The starting design is a 70-residue minibinder that lays two helices against a protein-tyrosine phosphatase from Bacteroidota.

Target sequence: MKTVLMVCLGNICRSPLAEAILRSKIGDRDIKVDSAGTGDFHIGERPDTRAKSIAQKHNVSTEGIFCRQFQESDFDNFDEIYAMDTDNYNKLMDLARNNKDQYKIELILNLIEPGANKSVPDPYYGTQEDFELVFELLDKATDVIIEKYDQEHK

Starting binder sequence: SLEEVEAEIDSLFAQYKAYVRENKRYRKEGKTKKNMKAIRKNKKKMNALIQQMMALYQEKKRLERELAAQ

A model of the two together, with the target as the first chain:
């Protein structure tokens, strides 16, 4: 079982979309995916309706996703923790208890362009096209997650 | 060497956590002008440590690929 956690600030736009996109690609693979936020602003809320809309446009379901806050036990329960932006990454580093925790943290776009340390832009104050861009980036990054899994399990 | 890269990452992380503890102490003392200035100064150093660790993570991954190819 490989366990993957997607993390952004509010857990209503970027990380739920990343979770939903990866979940749509898993098939019969032994992967579990979840998402969480570094903030506490939206706990219990459904994904932003714009994130839901862009996922639906691409035949990706966000059903069953609810905002939750990242918690310390997530370091124990997840093998890989992907931060959407550098602020998310830094917050997770603040929370990391030891070397085992910190080695699990990665910027999600480094899957596409290793070492570039690029961030998924926060579309919260943006337009439909900002959500389209976010979807495209996360679609590419989640493809890399699947490809890595398949290479490891040949 | 992979062992040397990992040791350096671990050392940088320990330094990072020391700044986290120091900033926590400043916040406990209160959000005075002096304490907030010290926190901002520490955050600049913490960001530099993060950049160094991220570069070393890429080097670690490169070395791991090389060892797996042998």
């Amino acid at each position: 079982m490989k366990t993957v956690l997607m993390v952004c600030l509010g857990n209503i736009c970027r990380s739920p979309l990343a979770e939903a996109i990866l979940r749509s690609k898993i098939g019969d693979r032994d992967i579990k995916v979840d998402s969480a936020g570094t903030g506490d602003f939206h706990i219990g809320e459904r994904p932003d309706t714009r994130a839901k809309s862009i996922a639906q446009k691409h035949n990706v379901s966000t059903e069953g996703i609810f905002c939750r806050q990242f918690q310390e036990s997530d370091f124990d329960n997840f093998d890989e923790i992907y931060a959407m932006d550098t602020d998310n990454y830094n917050k997770l580093m603040d929370l990391a208890r030891n070397n085992k925790d910190q080695y699990k943290i990665e910027l999600i776009l480094n899957l596409i362009e290793p070492g570039a340390n690029k961030s998924v832009p926060d579309p919260y104050y943006g337009t439909q096209e900002d959500f389209e861009l976010v979807f495209e980036l996360l679609d590419k990054a989640t493809d890399v997650i699947i490809e890595k899994y398949d290479q490891e399990h040949k | 060497s992979l062992e040397e890269v990992e040791a350096e990452i671990d050392s940088l992380f320990a330094q990072y956590k020391a700044y986290v503890r120091e900033n926590k102490r400043y916040r406990k003392e209160g959000k005075t002008k002096k304490n907030m200035k010290a926190i901002r100064k520490n955050k600049k150093k913490m960001n530099a440590l993060i950049q160094q660790m991220m570069a070393l993570y890429q080097e670690k991954k490169r070395l791991e690929r090389e060892l797996a190819a042998q």

On the binder's first helix, F13 nestles among the target's M93, A96, N98, N99 and Q102. Around it, I9 and D10 meet target Y103, Y16 hydrogen-bonds to target D94, and K17 reaches the target backbone. On the second helix, I50, M53 and M54 cover a patch that includes the target's Y89, M93 and L107, while Y57 hydrogen-bonds to target Q102 and K61 pairs with target E106.

Nothing here was tested at the bench: all structures and binding effects come from a model. Each variant is made from the running best, initially the starting design, and compared with it. Replacements always refer to the binder.

## Tyrosine at 50

What does I50Y do to a position that rests against the target's Y89 and M93? It is predicted to impair binding severely, and the variant cannot be placed on the target with confidence. The space that holds isoleucine is probably too tight for a long, rigid ring.

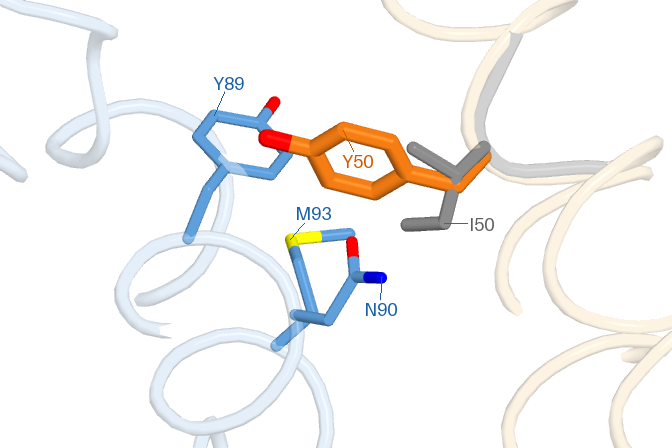
I50Y overlaid on the earlier pose near target Y89, N90 and M93, with the old side chain gray, the new one orange and target residues blue. These views use one predicted model apiece and draw its polar contacts as dashes; the text goes by what most predictions agree on, which may be fewer bonds.

## Two positions near target Y103

Binder E6 only grazes target Y103, while K60 lies against it. How does E6I+K60M fare? The pair is predicted to improve binding and becomes the running best. I6 still just brushes the ring, M60 lies against it, and binder Y16 gains packing with target D94. Nonpolar side chains may suit this aromatic neighborhood better than charged ones, though neither replacement can be credited separately.

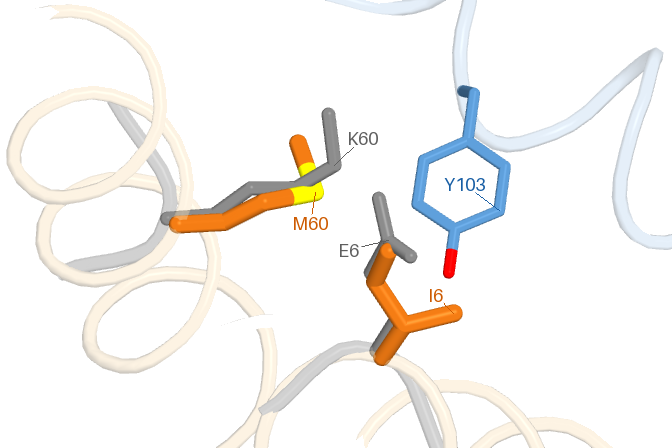
K60M and E6I beside target Y103.

## Serine at 61

What follows from K61S, which shortens the lysine that forms a salt bridge with target E106? Predicted binding is greatly impaired. S61 has no lasting contact with the target. Serine offers neither the reach nor the charge of lysine, so the missing ion pair is the likely cause.

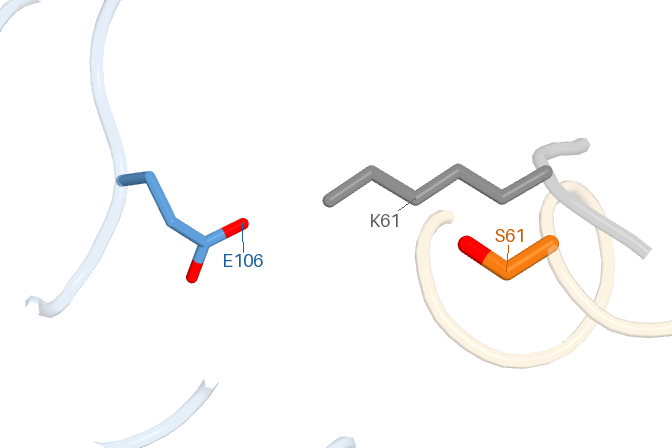
K61S and target E106.

## Positions 6, 9, 13 and 54

Binder I6 and I9 flank target Y103, F13 fills the hollow by target M93, and M54 touches the target's Y89, L107 and N117. What is the effect of I6M+I9V+F13A+M54E? The variant is predicted to impair binding heavily, and no reliable arrangement emerges. Alanine would leave the hollow largely empty, and glutamate would bring charge to a mostly nonpolar patch. Either could be responsible.

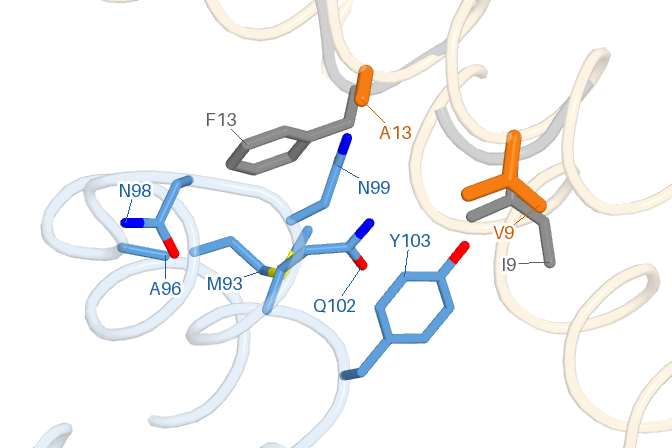
F13A and I9V overlaid on the earlier pose, with target M93, A96, N99, Q102 and Y103.

## An amide at 10

Binder D10 leans on target N99 and hydrogen-bonds to Y103. How does D10N, similar in shape but uncharged, compare? It is predicted to impair binding sharply. N10 hydrogen-bonds to both target residues, so the local contacts do not explain the result. On the other helix, however, Y57 loses its bond to target Q102 and K61 its salt bridge to E106, which may reflect a small shift in how the binder sits.

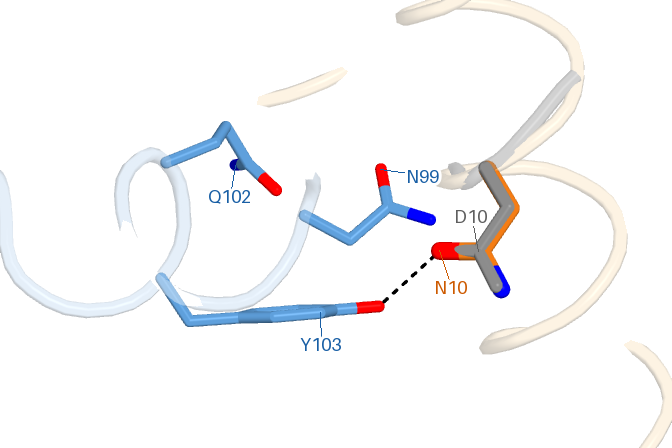
D10N among target N99, Q102 and Y103.

## Rearranging charges

What happens with I6E+D10E+K61A+R62E? Beforehand, I6 skims target Y103, D10 bonds to it, K61 pairs with target E106, and R62 has no regular partner. A large impairment of binding is predicted. E10 touches target N99 but lacks the bond to Y103, E6 remains peripheral, and neither A61 nor E62 engages the target. Given K61S, the lost salt bridge is a plausible culprit, and the case against E10 itself remains open.

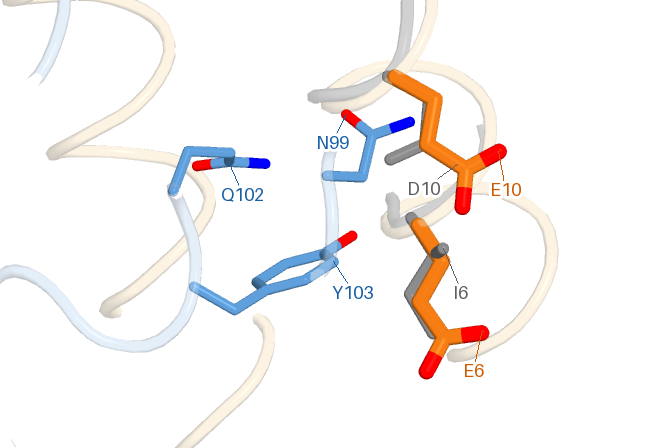
D10E and I6E near target N99, Q102 and Y103.

## Positions 10, 13, 51 and 57

Binder D10 and Y57 hydrogen-bond to the target's Y103 and Q102 respectively, F13 sits in its hollow, and Q51 brushes target N117. Where does D10N+F13L+Q51S+Y57F lead? It is predicted to impair binding greatly, leaving the binder's placement uncertain. D10N is already costly alone. Shrinking F13 and removing the hydroxyl of Y57 may add to the damage.

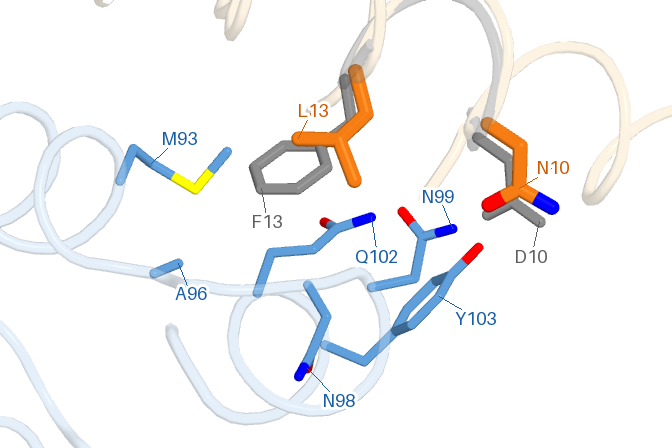
F13L and D10N overlaid on the earlier pose, with target M93, A96, N99, Q102 and Y103.

## Glutamate at 17

Binder K17 hydrogen-bonds to the backbone of the target's D94 and A96. What does the charge reversal K17E bring? Predicted binding is badly impaired, with no dependable model of the complex. Backbone carbonyls at the end of a helix welcome a hydrogen-bond donor. Glutamate cannot act as one, and it may also be repelled by D94.

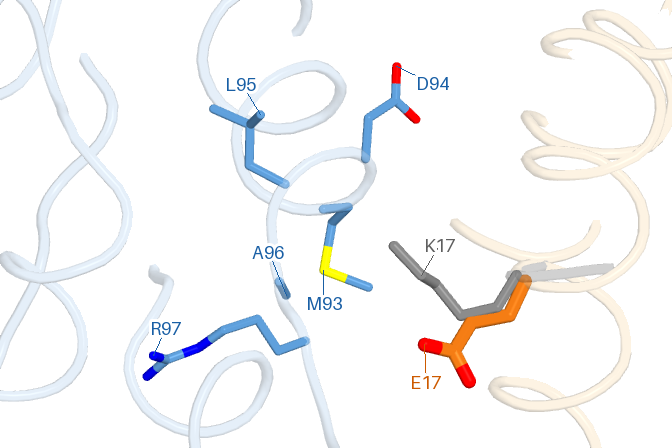
K17E overlaid on the earlier pose, beside target M93, D94, L95, A96 and R97.

## Methionine at 17

And K17M, which puts an uncharged chain of similar length in place of the lysine bonded to that backbone? This too is predicted to impair binding severely, and the binder finds no convincing position. Methionine cannot supply lysine's hydrogen bonds, on which this version of the interface appears to depend.

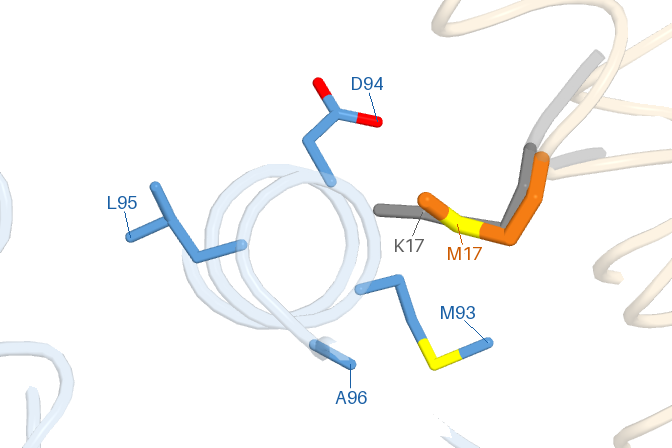
K17M near target M93, D94, L95 and A96.

## Arginine at 17

How does K17R perform at the same backbone contact? Predicted binding is essentially unchanged, and the running best keeps its lysine. R17 makes the same bonds to the target's D94 and A96, and binder I50 picks up contact with target N90. A long, positive donor of either kind seems able to do this job.

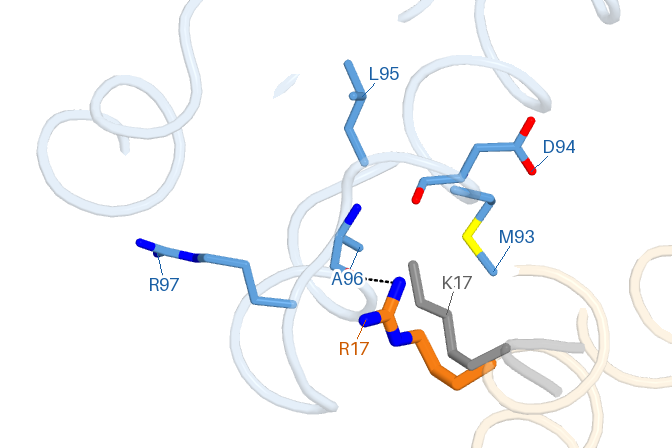
K17R beside target M93, D94, L95, A96 and R97.

## Positions 10 and 16

Binder Y16 lies over the target's M93 and D94, hydrogen-bonding to D94 and the backbone of N90, while D10 meets N99 and Y103. What comes of D10Q+Y16E? The pair is predicted to impair binding strongly. Q10 scarcely reaches N99, and E16 puts a negative charge next to that of D94. Neighboring contacts reshuffle, with binder I9 leaving target Y103 and F13 trading M93 for R97. Repulsion at 16 and the lost bond at 10 probably both matter.

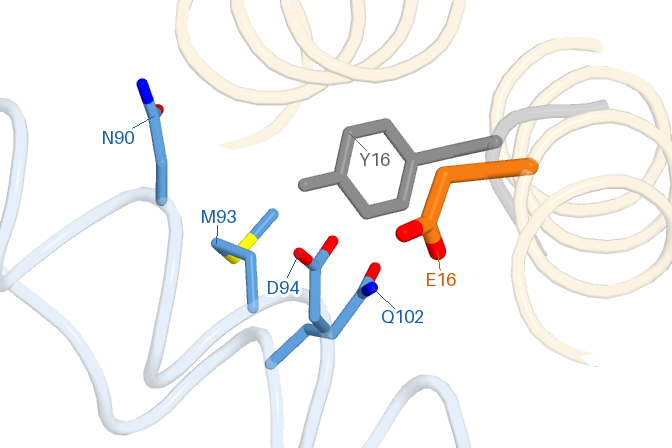
Y16E with target N90, M93, D94 and Q102.

## Positions 6 and 13

Binder I6 is at the fringe of target Y103, and F13 is surrounded by M93, A96, N98, N99 and Q102. What does I6M+F13L change? Binding is predicted to be much impaired, and the complex cannot be modelled with assurance. Since position 6 contributes so little contact, F13L is the stronger suspect. Leucine is hydrophobic but may not fill the space as a flat ring does.

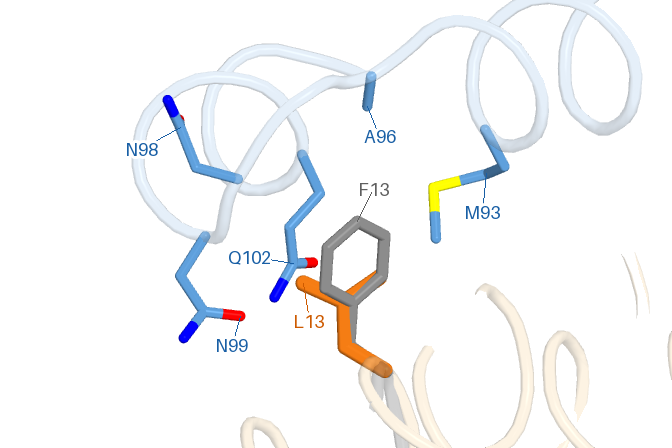
F13L overlaid on the earlier pose, among target M93, A96, N98, N99 and Q102.

## Larger side chains at 13 and 61

What about F13W+K61R, which enlarges both the ring in the hollow and the partner of target E106? It is predicted to impair binding by a wide margin, with no trustworthy placement. Arginine could in principle keep the salt bridge, so crowding by tryptophan seems the likelier cause, although the two are not tested apart.

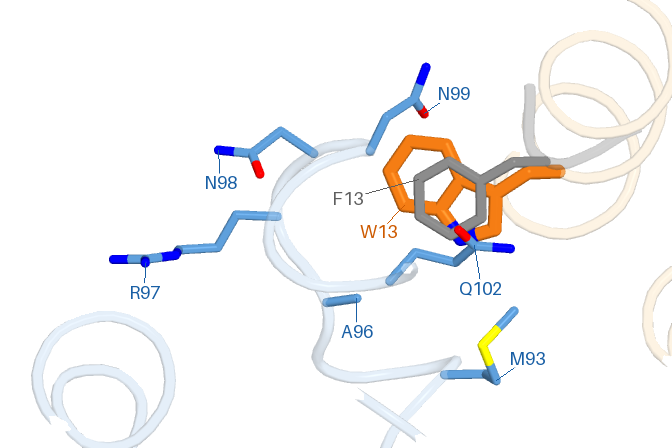
F13W among target M93, A96, R97, N98, N99 and Q102.

## Lysine at 57

Binder Y57 rests on the target's Q102 and Y103 and hydrogen-bonds to Q102. How does Y57K turn out? This replacement is predicted to improve binding, and it joins the running best. K57 hydrogen-bonds to target Y89 and to both the side chain and backbone of Q102, while binder I50 gains contact with N90. A flexible chain ending in an ammonium group apparently serves this cluster of acceptors better than a rigid ring.

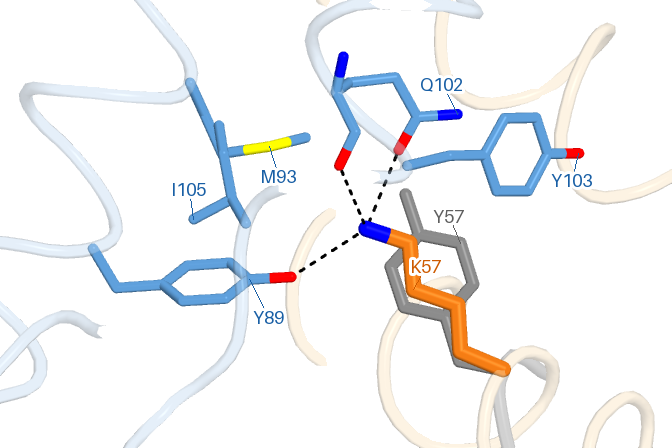
Y57K with target Y89, M93, Q102, Y103 and I105.

## Arginine at 16

What does Y16R do where tyrosine covers target M93 and bonds to D94? It leaves predicted binding about where it was and is not carried forward. R16 forms a salt bridge with D94, but the packing on M93 goes, as do hydrogen bonds from binder N47 to target N90 and from binder Q51 to target N117. Gains and losses seem to cancel.

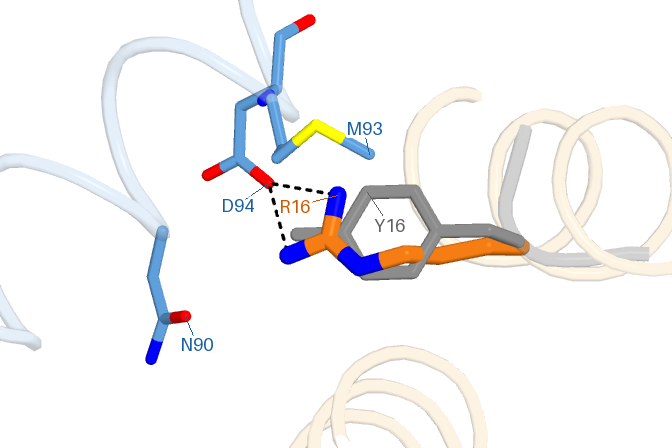
Y16R beside target N90, M93 and D94.

## Positions 9, 13, 16 and 54

Binder I9 touches target Y103, F13 and Y16 share M93, and M54 lies on Y89, L107 and N117. What is the result of I9L+F13S+Y16I+M54R? The set is predicted to impair binding drastically, and no credible pose remains. It removes two aromatic rings and brings a bulky charge up to L107, so there are several possible causes.

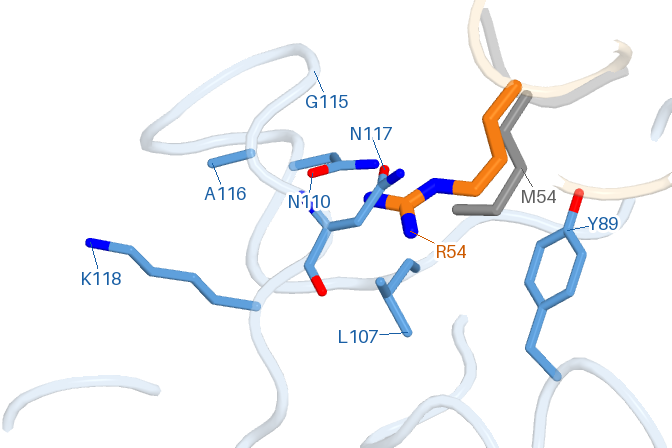
M54R overlaid on the earlier pose, near target Y89, L107, G115 and N117.

## Alanine at 3

Binder E3 makes no persistent contact with the target. What does E3A do? The prediction shows no real change in binding, and E3 stays. A3 is equally detached, as expected for a position outside the interface.

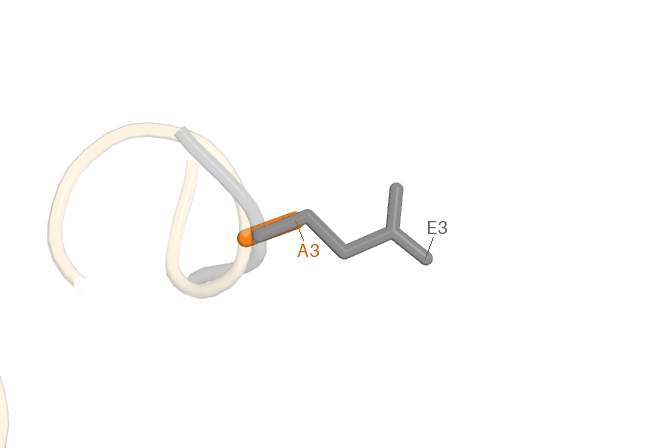
E3A, with no target residue near enough to be drawn.

## Positions 10, 17, 54 and 58

Binder D10 meets the target's N99 and Y103, K17 bonds to the backbone of D94 and A96, M54 lies on Y89, L107 and N117, and Q58 touches P114. How does D10E+K17M+M54L+Q58H compare? Together they are predicted to improve binding, and all four enter the running best.

E10 keeps the bond to Y103 and now also presses against it. L54 retains methionine's partners, and H58 covers P114 and G115, adding a hydrogen bond to the G115 backbone. M17 merely grazes A96. K17M was very costly alone in an earlier design, so the new contacts, or the K57 acquired since, may compensate for it. No single replacement can claim the gain.

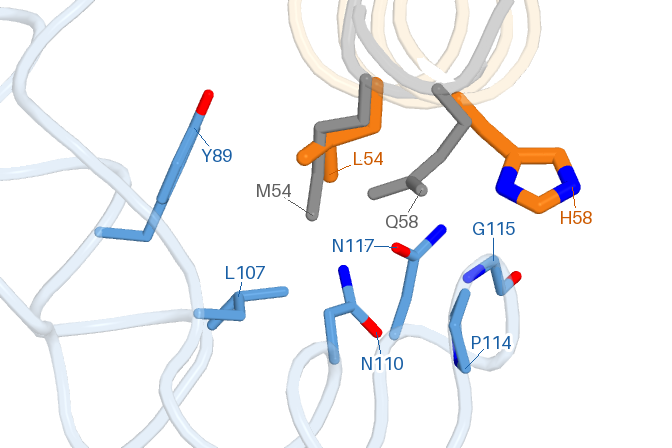
M54L and Q58H near target Y89, L107, P114, G115 and N117.

## Positive charges at 10 and 54

Binder E10 bonds to target Y103, and L54 sits on Y89, L107 and N117. What follows from E10R+L54K? A steep impairment of binding is predicted, so the running best stands. The binder is modelled in a different pose, where R10 pairs with target E63 and touches F66, and K54 lies against target K32 and F78. These contacts probably signal that the original site no longer suits the binder.

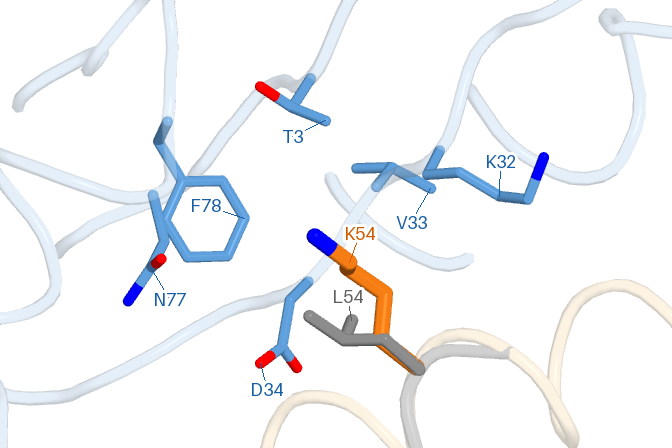
L54K with the old binder overlaid on the new pose, near target K32, V33, D34, N77 and F78.

## The resulting design

The best design overall carries E6I+D10E+K17M+M54L+Y57K+Q58H+K60M. It is predicted to bind far better than the starting design, and its interface is modelled with confidence.

Final binder sequence: SLEEVIAEIESLFAQYMAYVRENKRYRKEGKTKKNMKAIRKNKKKMNALIQQMLALKHEMKRLERELAAQ

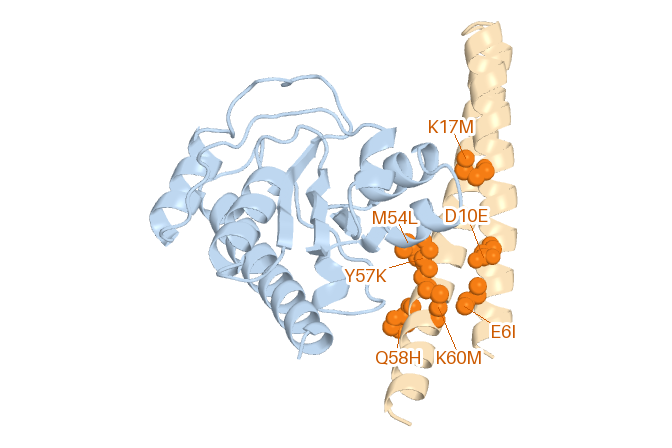
The final complex, with the target pale blue, the binder pale orange and side chains that differ from the start as orange spheres.

The predictions favor a closely fitted nonpolar core over the target's Y89, M93 and L107. On the binder, that means phenylalanine at 13, isoleucine at 50, the untested methionine at 53, and leucine or methionine at 54. Tyrosine at 50 is disfavored. So is every variant that resizes F13 or puts a charge at 54, although those always include other replacements. Beside target Y103, the favored designs have nonpolar side chains at 6, 9 and 60.

Around the core, the predictions favor specific polar partners: lysine at 57 for the target's Y89 and Q102, lysine at 61 for E106, and an acidic residue at 10 that bonds to Y103. Histidine at 58 fits the P114 and G115 loop as part of a favorable combination. Position 16 accepts tyrosine or arginine opposite target D94. Position 17 accepts lysine or arginine, and methionine only in the company of other changes.

The changes to avoid, on these predictions, are acidic side chains at 16 or 17 near target D94, an amide or positive charge at 10, and short side chains at 61 that give up the salt bridge to E106.